A minibinder against a bacterial DUF2695 domain-containing protein

This site on a bacterial DUF2695 domain-containing protein mixes acidic side chains with hydrophobic ones, across both helices and loops. A binder has to cover the greasy parts without leaving the neighboring carboxylates short of water or polar partners. All structures and binding effects described here, however reasonable they look, come from computation rather than measurement.

Target sequence: MLQEWKKQQKLDFEKSLPMSREYFEGLFDYLDIKLEKGCSHNQKLTIEYLQKYELEEERILSWLRDNGGYCDCEILMNVEEKFY

Starting binder sequence: DEEELEEEFEELLREAARILERARRGGNLERLRALFRQFRVNYRRLFERIQRREDGERLYERFREHFNEIWRHARPIRRILRREFRREAREED

Backbone model:
């Protein structure tokens, strides 16, 4: 029962994603490289990534904030963990 | 005031440094995850206190290097945790 509930939660999470898992994993790799020296404490680098791949911004940025990604470094610290 | 904020930044930096030391020693993974989660809560709380102030932009600029130093400690912690959890996920399969 607990394992079945965990599987359903993971499936629901995947369905809720505003872009594909692959785009998210690419975002995390991009941020990891770009944030080596520090963070501007905004979503600027994430916006650059979304624009590069012509992805919808408003929904994705809002989703990130709802999931603890208030800025680029917090996306790595708080949001990436949800994809493990 | 700024003296209190500076002390809080130093405490957060020491917290990150302790977690990083534990992570490099290969400590208990679940304990490291819990410590890093609490660190992230403390980090967010401190940042929000600055953002909410009328002089928040000035304070952010005053403490920009403190934030960057803390991030330089947090970034390797995050990389270690990601690697270890990804390794565990592969072993379960």
């Amino acid at each position: 029962m607990l394992q079945e509930w965990k599987k359903q939660q993971k499936l629901d999470f995947e369905k809720s994603l505003p872009m594909s898992r692959e785009y998210f994993e690419g975002l995390f790799d991009y941020l990891d490289i770009k944030l080596e020296k520090g963070c501007s404490h905004n979503q600027k680098l994430t916006i650059e990534y979304l624009q590069k791949y012509e992805l919808e911004e408003e929904r994705i940025l809002s989703w990130l904030r709802d999931n603890g990604g208030y800025c680029d470094c917090e996306i790595l610290m708080n949001v990436e963990e949800k994809f493990y | 005031d700024e003296e209190e904020l500076e002390e809080e930044f130093e405490e957060l930096l020491r917290e990150a440094a302790r977690i990083l030391e534990r992570a490099r020693r290969g400590g208990n993974l679940e304990r490291l995850r819990a410590l890093f989660r609490q660190f992230r809560v403390n980090y967010r709380r401190l940042f929000e206190r600055i953002q909410r102030r009328e002089d928040g932009e000035r304070l952010y600029e005053r403490f920009r290097e403190h934030f960057n130093e803390i991030w330089r400690h947090a970034r390797p912690i995050r990389r270690i945790l990601r690697r270890e959890f990804r390794r565990e996920a592969r072993e379960e399969d």

The starting binder, a 93-residue minibinder, engages through its second and third helices. From helix 2, Phe36 and Arg40 lie against the target's Met77, and Arg44 pairs with its Glu74. From helix 3, Trp71 contacts the target's Leu35, Gly38, Cys73, Leu76 and Met77, while several arginines meet its Asp29, Asp32 and Glu80. Each candidate carries replacements in the binder and is compared with the best design so far, initially this one.

The first candidate combines Tyr43His in helix 2 with Glu61Arg in helix 3, and the modelled interface deteriorates. Tyr43 hydrogen-bonds to the target's His41 and rests against its Glu74 and Met77, whereas the shorter histidine only grazes His41 and Met77. Position 61 makes no lasting contact with either side chain, though its charge reversal could still matter. Neither replacement is kept.

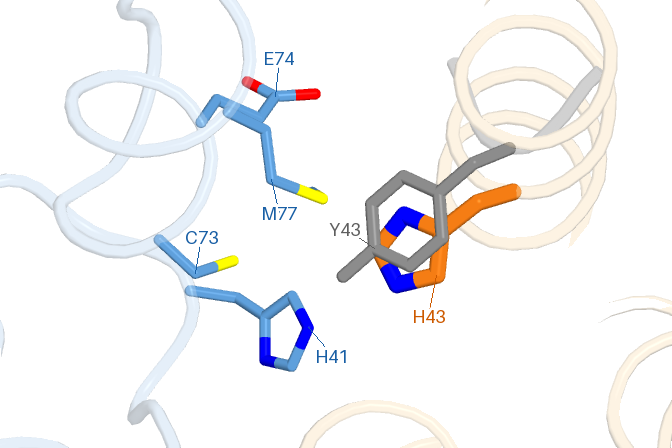
Tyr43His beside the target's His41, Glu74 and Met77, with the old side chain gray, the new one orange and target residues blue. In every panel, a dashed line is a polar contact in that particular model; a bond that most other predictions lack is treated as absent in the text.

Arg40Lys in helix 2 with Arg75Tyr in helix 3 is predicted to be very harmful. Lys40 keeps arginine's contacts with the target's Met77 and Glu81 but drops the hydrogen bond to Asn78. Tyr75 hydrogen-bonds to the target's Asp32, but a neutral ring cannot sustain the salt bridge, and contact with Glu36 goes too. The binder's Arg33 and Tyr43 also lose interactions, so the damage may be spread out.

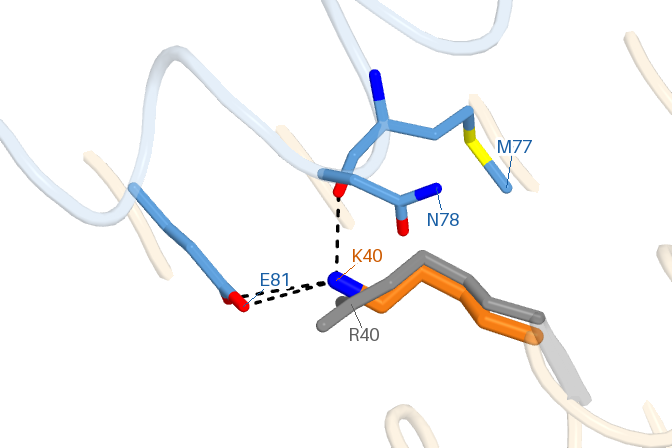
Arg40Lys with the target's Met77, Asn78 and Glu81.

With Arg44Gln in helix 2 and Tyr60His in helix 3, the binder is much less likely to bind, by the model. Arg44 lies against the target's Tyr70 and forms a salt bridge with its Glu74, while Tyr60 hydrogen-bonds to the target's His41 and Ser40 backbone. The candidate cannot be placed reliably, so its new contacts are unknown. Losing either the charge or the longer ring could be responsible.

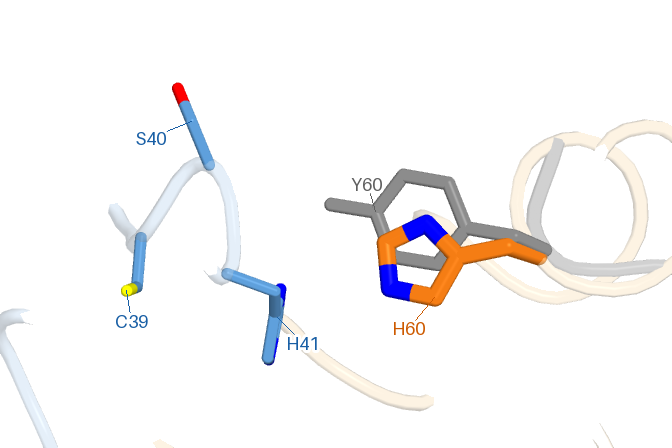
Tyr60His, laid onto the earlier design's pose, near the target's Cys39, Ser40 and His41.

Pairing Tyr43His with Arg78Tyr, in helix 3, improves the modelled interface. Arg78 forms salt bridges with the target's Asp32 and Glu80. Tyrosine gives these up, but lies against Leu76 and Glu80 and hydrogen-bonds to the latter, plausibly a good match for a half-greasy, half-acidic spot. The binder's Arg82 and Arg86 gain salt bridges to the target's Asp32 and Asp29, respectively, and His43 now sits against its Glu74 and Met77. Neither replacement can be credited alone, and both are carried forward.

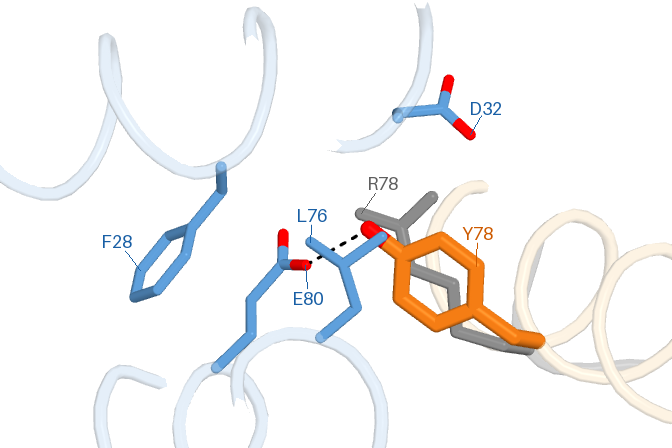
Arg78Tyr among the target's Phe28, Asp32, Leu76 and Glu80.

Phe39Leu in helix 2 together with Phe67Tyr in helix 3 is predicted to be harmful. Phe39 only brushes the target's Met77, and leucine loses even that, while Tyr67 meets the target's His41 as phenylalanine does. The binder's His43 also loses the target's Glu74 and Met77, and Trp71 loses Leu76, suggesting that one or both original rings support their neighbors.

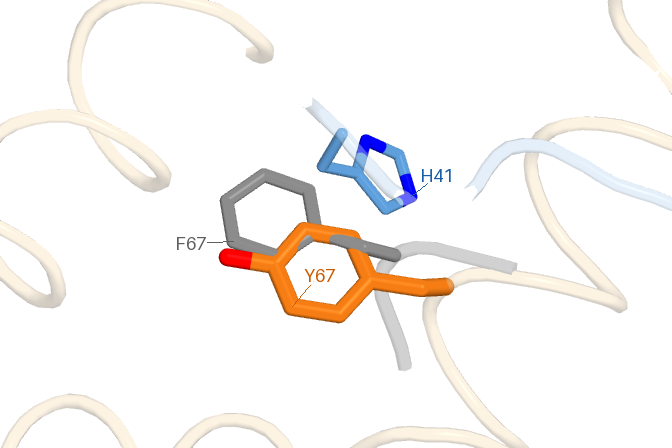
Phe67Tyr next to the target's His41.

The modelled interface deteriorates sharply under Asn68Val and Tyr78Arg, both in helix 3. Valine cannot make Asn68's hydrogen bond to the target's His41 and only skims Lys37. Arg78 regains its salt bridges to the target's Asp32 and Glu80, but the binder's His43 loses its packing. Extra salt bridges are evidently no guarantee, although the two effects cannot be separated.

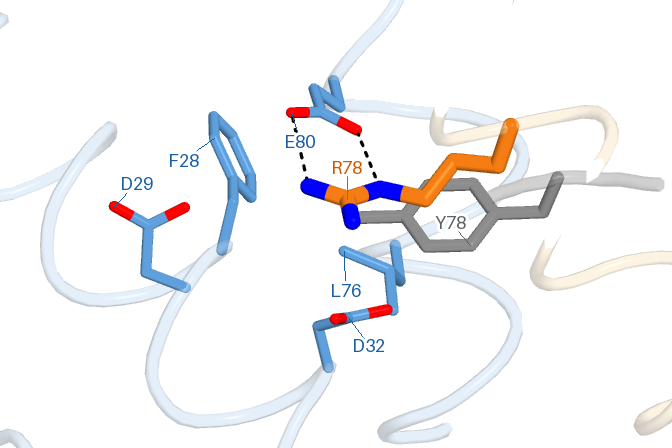
Tyr78Arg with the target's Asp32, Leu76 and Glu80.

A candidate carrying Phe36Met and Phe47Leu, both in helix 2, is far less likely to bind, by the model. Met36 lets go of the target's Met77. Phe47 spans the target's His41, Cys71 and Glu74, whereas leucine scarcely reaches Glu74. The binder's Tyr78 also loses its contacts, hinting that the smaller, nonaromatic side chains unsettle the wider interface.

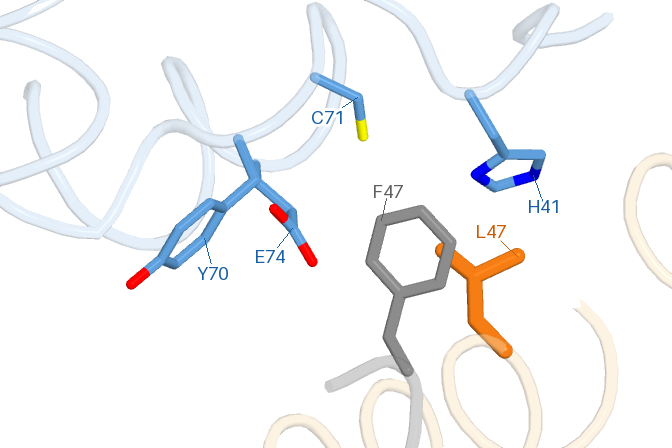
Phe47Leu facing the target's His41, Tyr70, Cys71 and Glu74.

Phe47Tyr alone is predicted to be harmful. The ring leaves the target's His41, Cys71 and Glu74 and leans on Tyr70 instead. The added hydroxyl gains no hydrogen bond to the target and probably pushes the ring out of place.

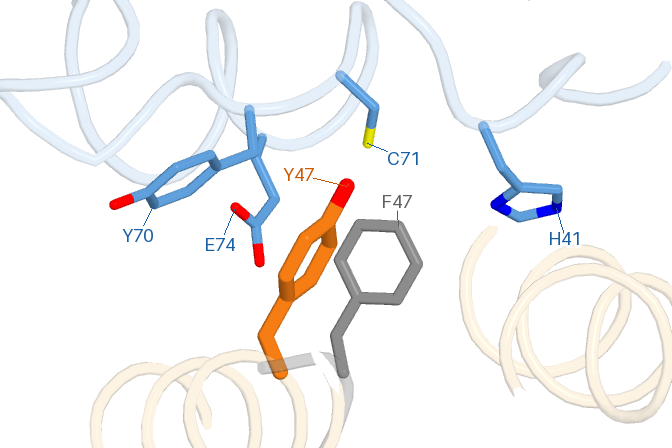
Phe47Tyr near the target's His41, Tyr70, Cys71 and Glu74.

Arg82Lys, in helix 3, leaves the modelled interface about as good as before. Arginine bridges the target's Asp29 and Asp32, while lysine bridges Asp29 and Glu80. With several carboxylates in reach, either cation seems to find partners. Arg82 stays.

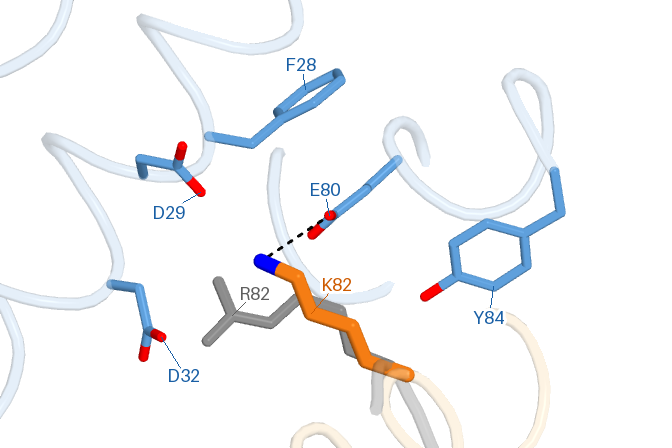
Arg82Lys among the target's Asp29, Asp32 and Glu80.

Tyr60Arg makes the binder more likely to bind, by the model. Arginine keeps tyrosine's contact with the target's His41 but gives up the hydrogen bond to the Ser40 backbone, so the contacts do not explain the gain. A flexible, positive side chain may simply suit this acidic target. The candidate becomes the best design so far.

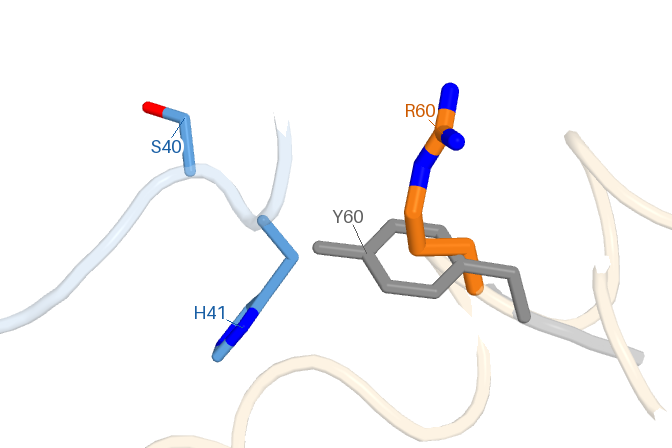
Tyr60Arg beside the target's Ser40 and His41.

When Phe47Leu is tried by itself, the modelled interface deteriorates. Phenylalanine's contact with the target's His41 gives way to a faint touch on Glu74, and the binder's Arg60 loses His41 as well. Since tyrosine also fares worse, position 47 seems to need a flat ring with no added hydroxyl.

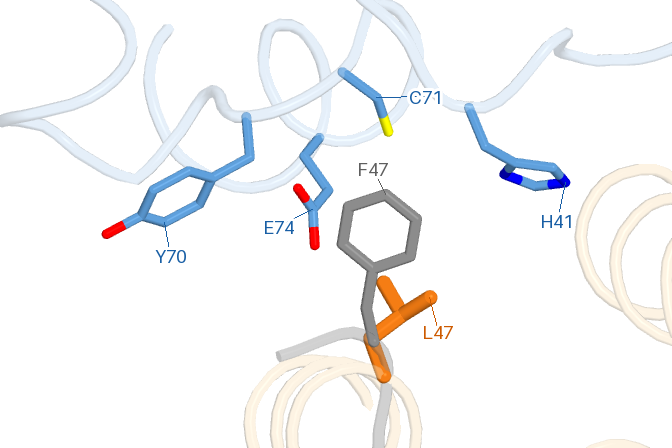
Phe47Leu with the target's His41, Tyr70, Cys71 and Glu74.

The helix 3 replacement Arg79Lys is predicted to be harmless, with no real gain. Both side chains form a salt bridge with the target's Asp32, suggesting that charge counts for more than shape here. Arg79 is retained.

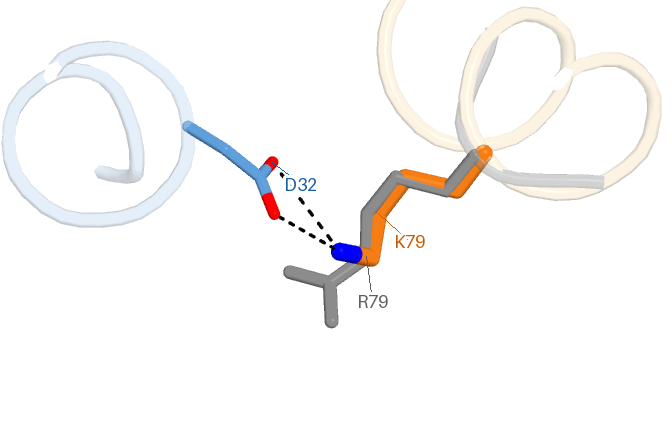
Arg79Lys opposite the target's Asp32.

Combining Phe36Met with Arg79Leu is predicted to be strongly harmful. Methionine makes only marginal contact with the target's Met77, where phenylalanine sits firmly, and uncharged leucine forfeits the salt bridge to the target's Asp32. Either loss could account for the result.

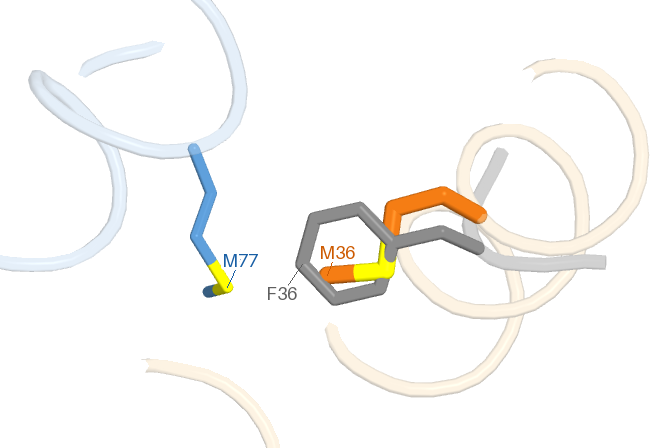
Phe36Met next to the target's Met77.

Phe36Leu with Arg72Met, in helix 3, leaves the binder less likely to bind, by the model. Met72 settles against the target's Glu36 and Lys37, where arginine only grazes Lys37. However, Leu36 loses the target's Met77, the binder's Phe47 and Arg60 lose His41, and Tyr78 loses Leu76. Any benefit from the new packing appears to be outweighed.

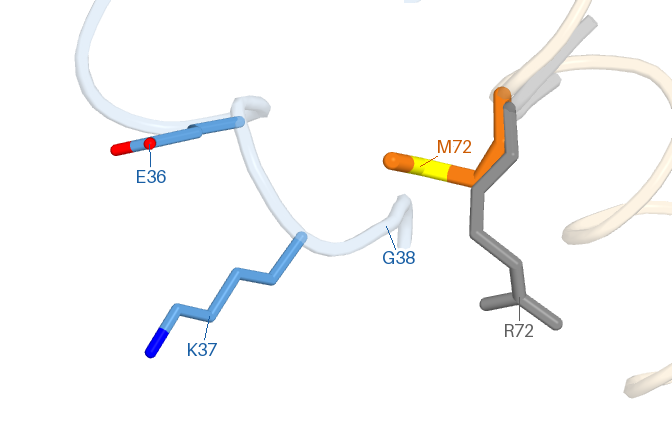
Arg72Met along the target's Glu36, Lys37 and Gly38.

With Arg60Lys and Phe85Leu, both in helix 3, the modelled interface improves. Lys60 stays against the target's His41 and adds a hydrogen bond to its backbone. Leu85 contacts the target's Tyr84 as phenylalanine does, and the binder's Arg86 gains a hydrogen bond to that tyrosine, while Arg40 loses its bond to the target's Asn78. The new bonds may explain the gain, but neither replacement is isolated. Both are carried forward.

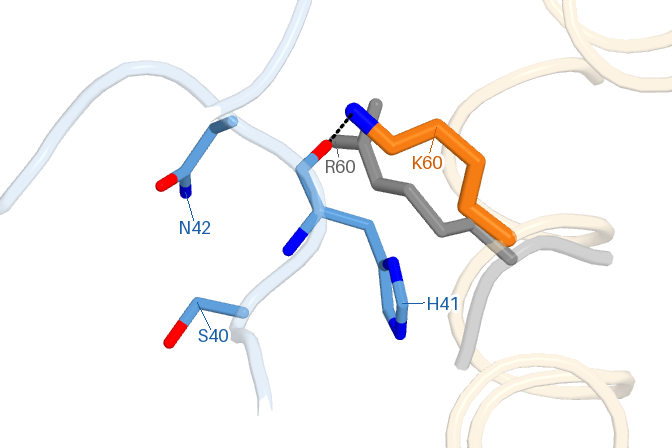
Arg60Lys near the target's Ser40, His41 and Asn42.

Gly26Ile is predicted to be harmless but no help. This binder loop position makes no lasting contact with the target as either residue, so the added bulk has nothing to cover. Glycine stays.

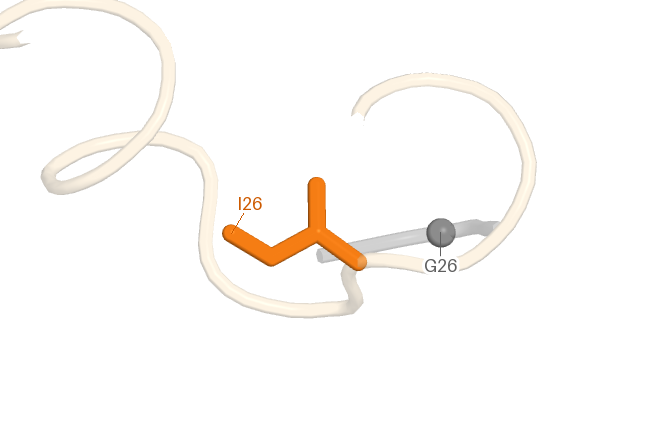
Gly26Ile, with no target residue close enough to be drawn.

Under Lys60Tyr, the modelled interface deteriorates. Tyrosine still contacts the target's His41, but its hydrogen bond goes to the Ser40 backbone instead of the His41 backbone, and the binder's Asn68 loses its bond to His41. Together with the earlier gain from arginine, this suggests that position 60 prefers a flexible cation to tyrosine. Lys60 stays.

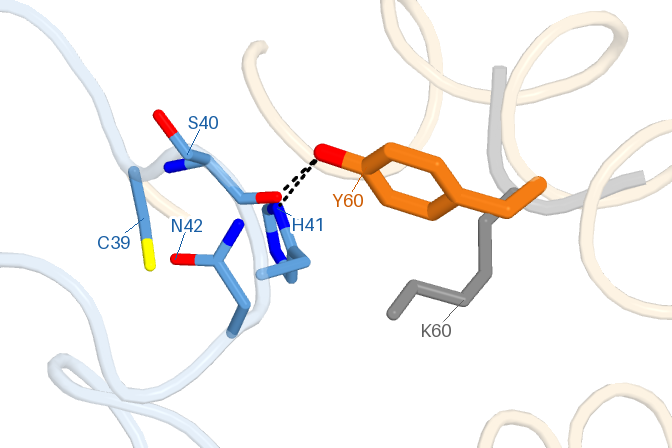
Lys60Tyr beside the target's Cys39, Ser40, His41 and Asn42.

The best design overall carries Tyr43His, Tyr60Lys, Arg78Tyr and Phe85Leu relative to the start. It is far more likely to bind, by the model, and its interface is predicted with confidence.

Final binder sequence: DEEELEEEFEELLREAARILERARRGGNLERLRALFRQFRVNHRRLFERIQRREDGERLKERFREHFNEIWRHARPIYRILRRELRREAREED

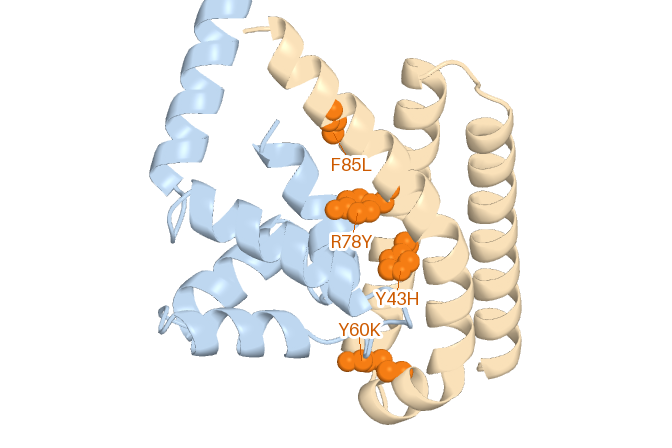
The final complex, with the target pale blue, the binder pale orange and side chains that differ from the start as orange spheres.

For this target, the predictions favor an aromatic center bordered by positive charge. Trp71, never replaced, covers the target's hydrophobic patch around Leu35, Leu76 and Met77. Phe36 adds cover on Met77, and every candidate with methionine or leucine there fares worse, though always alongside another replacement. Around the target's His41, the predictions favor phenylalanine at binder position 47, avoiding leucine and tyrosine, and lysine or arginine over tyrosine at 60, with Asn68 supplying hydrogen bonds.

Along the acidic edges, they favor keeping Arg40 toward the target's Glu81, Arg44 toward Glu74, and cations at 75, 79, 82 and 86 toward Asp29 and Asp32. Lysine serves about as well as arginine at 79 and 82, while neutral residues at 44, 75 and 79 appear only in much poorer double replacements. Position 78 is the apparent exception: with His43 present, the predictions favor designs with a tyrosine that both covers the target's Leu76 and hydrogen-bonds to its Glu80.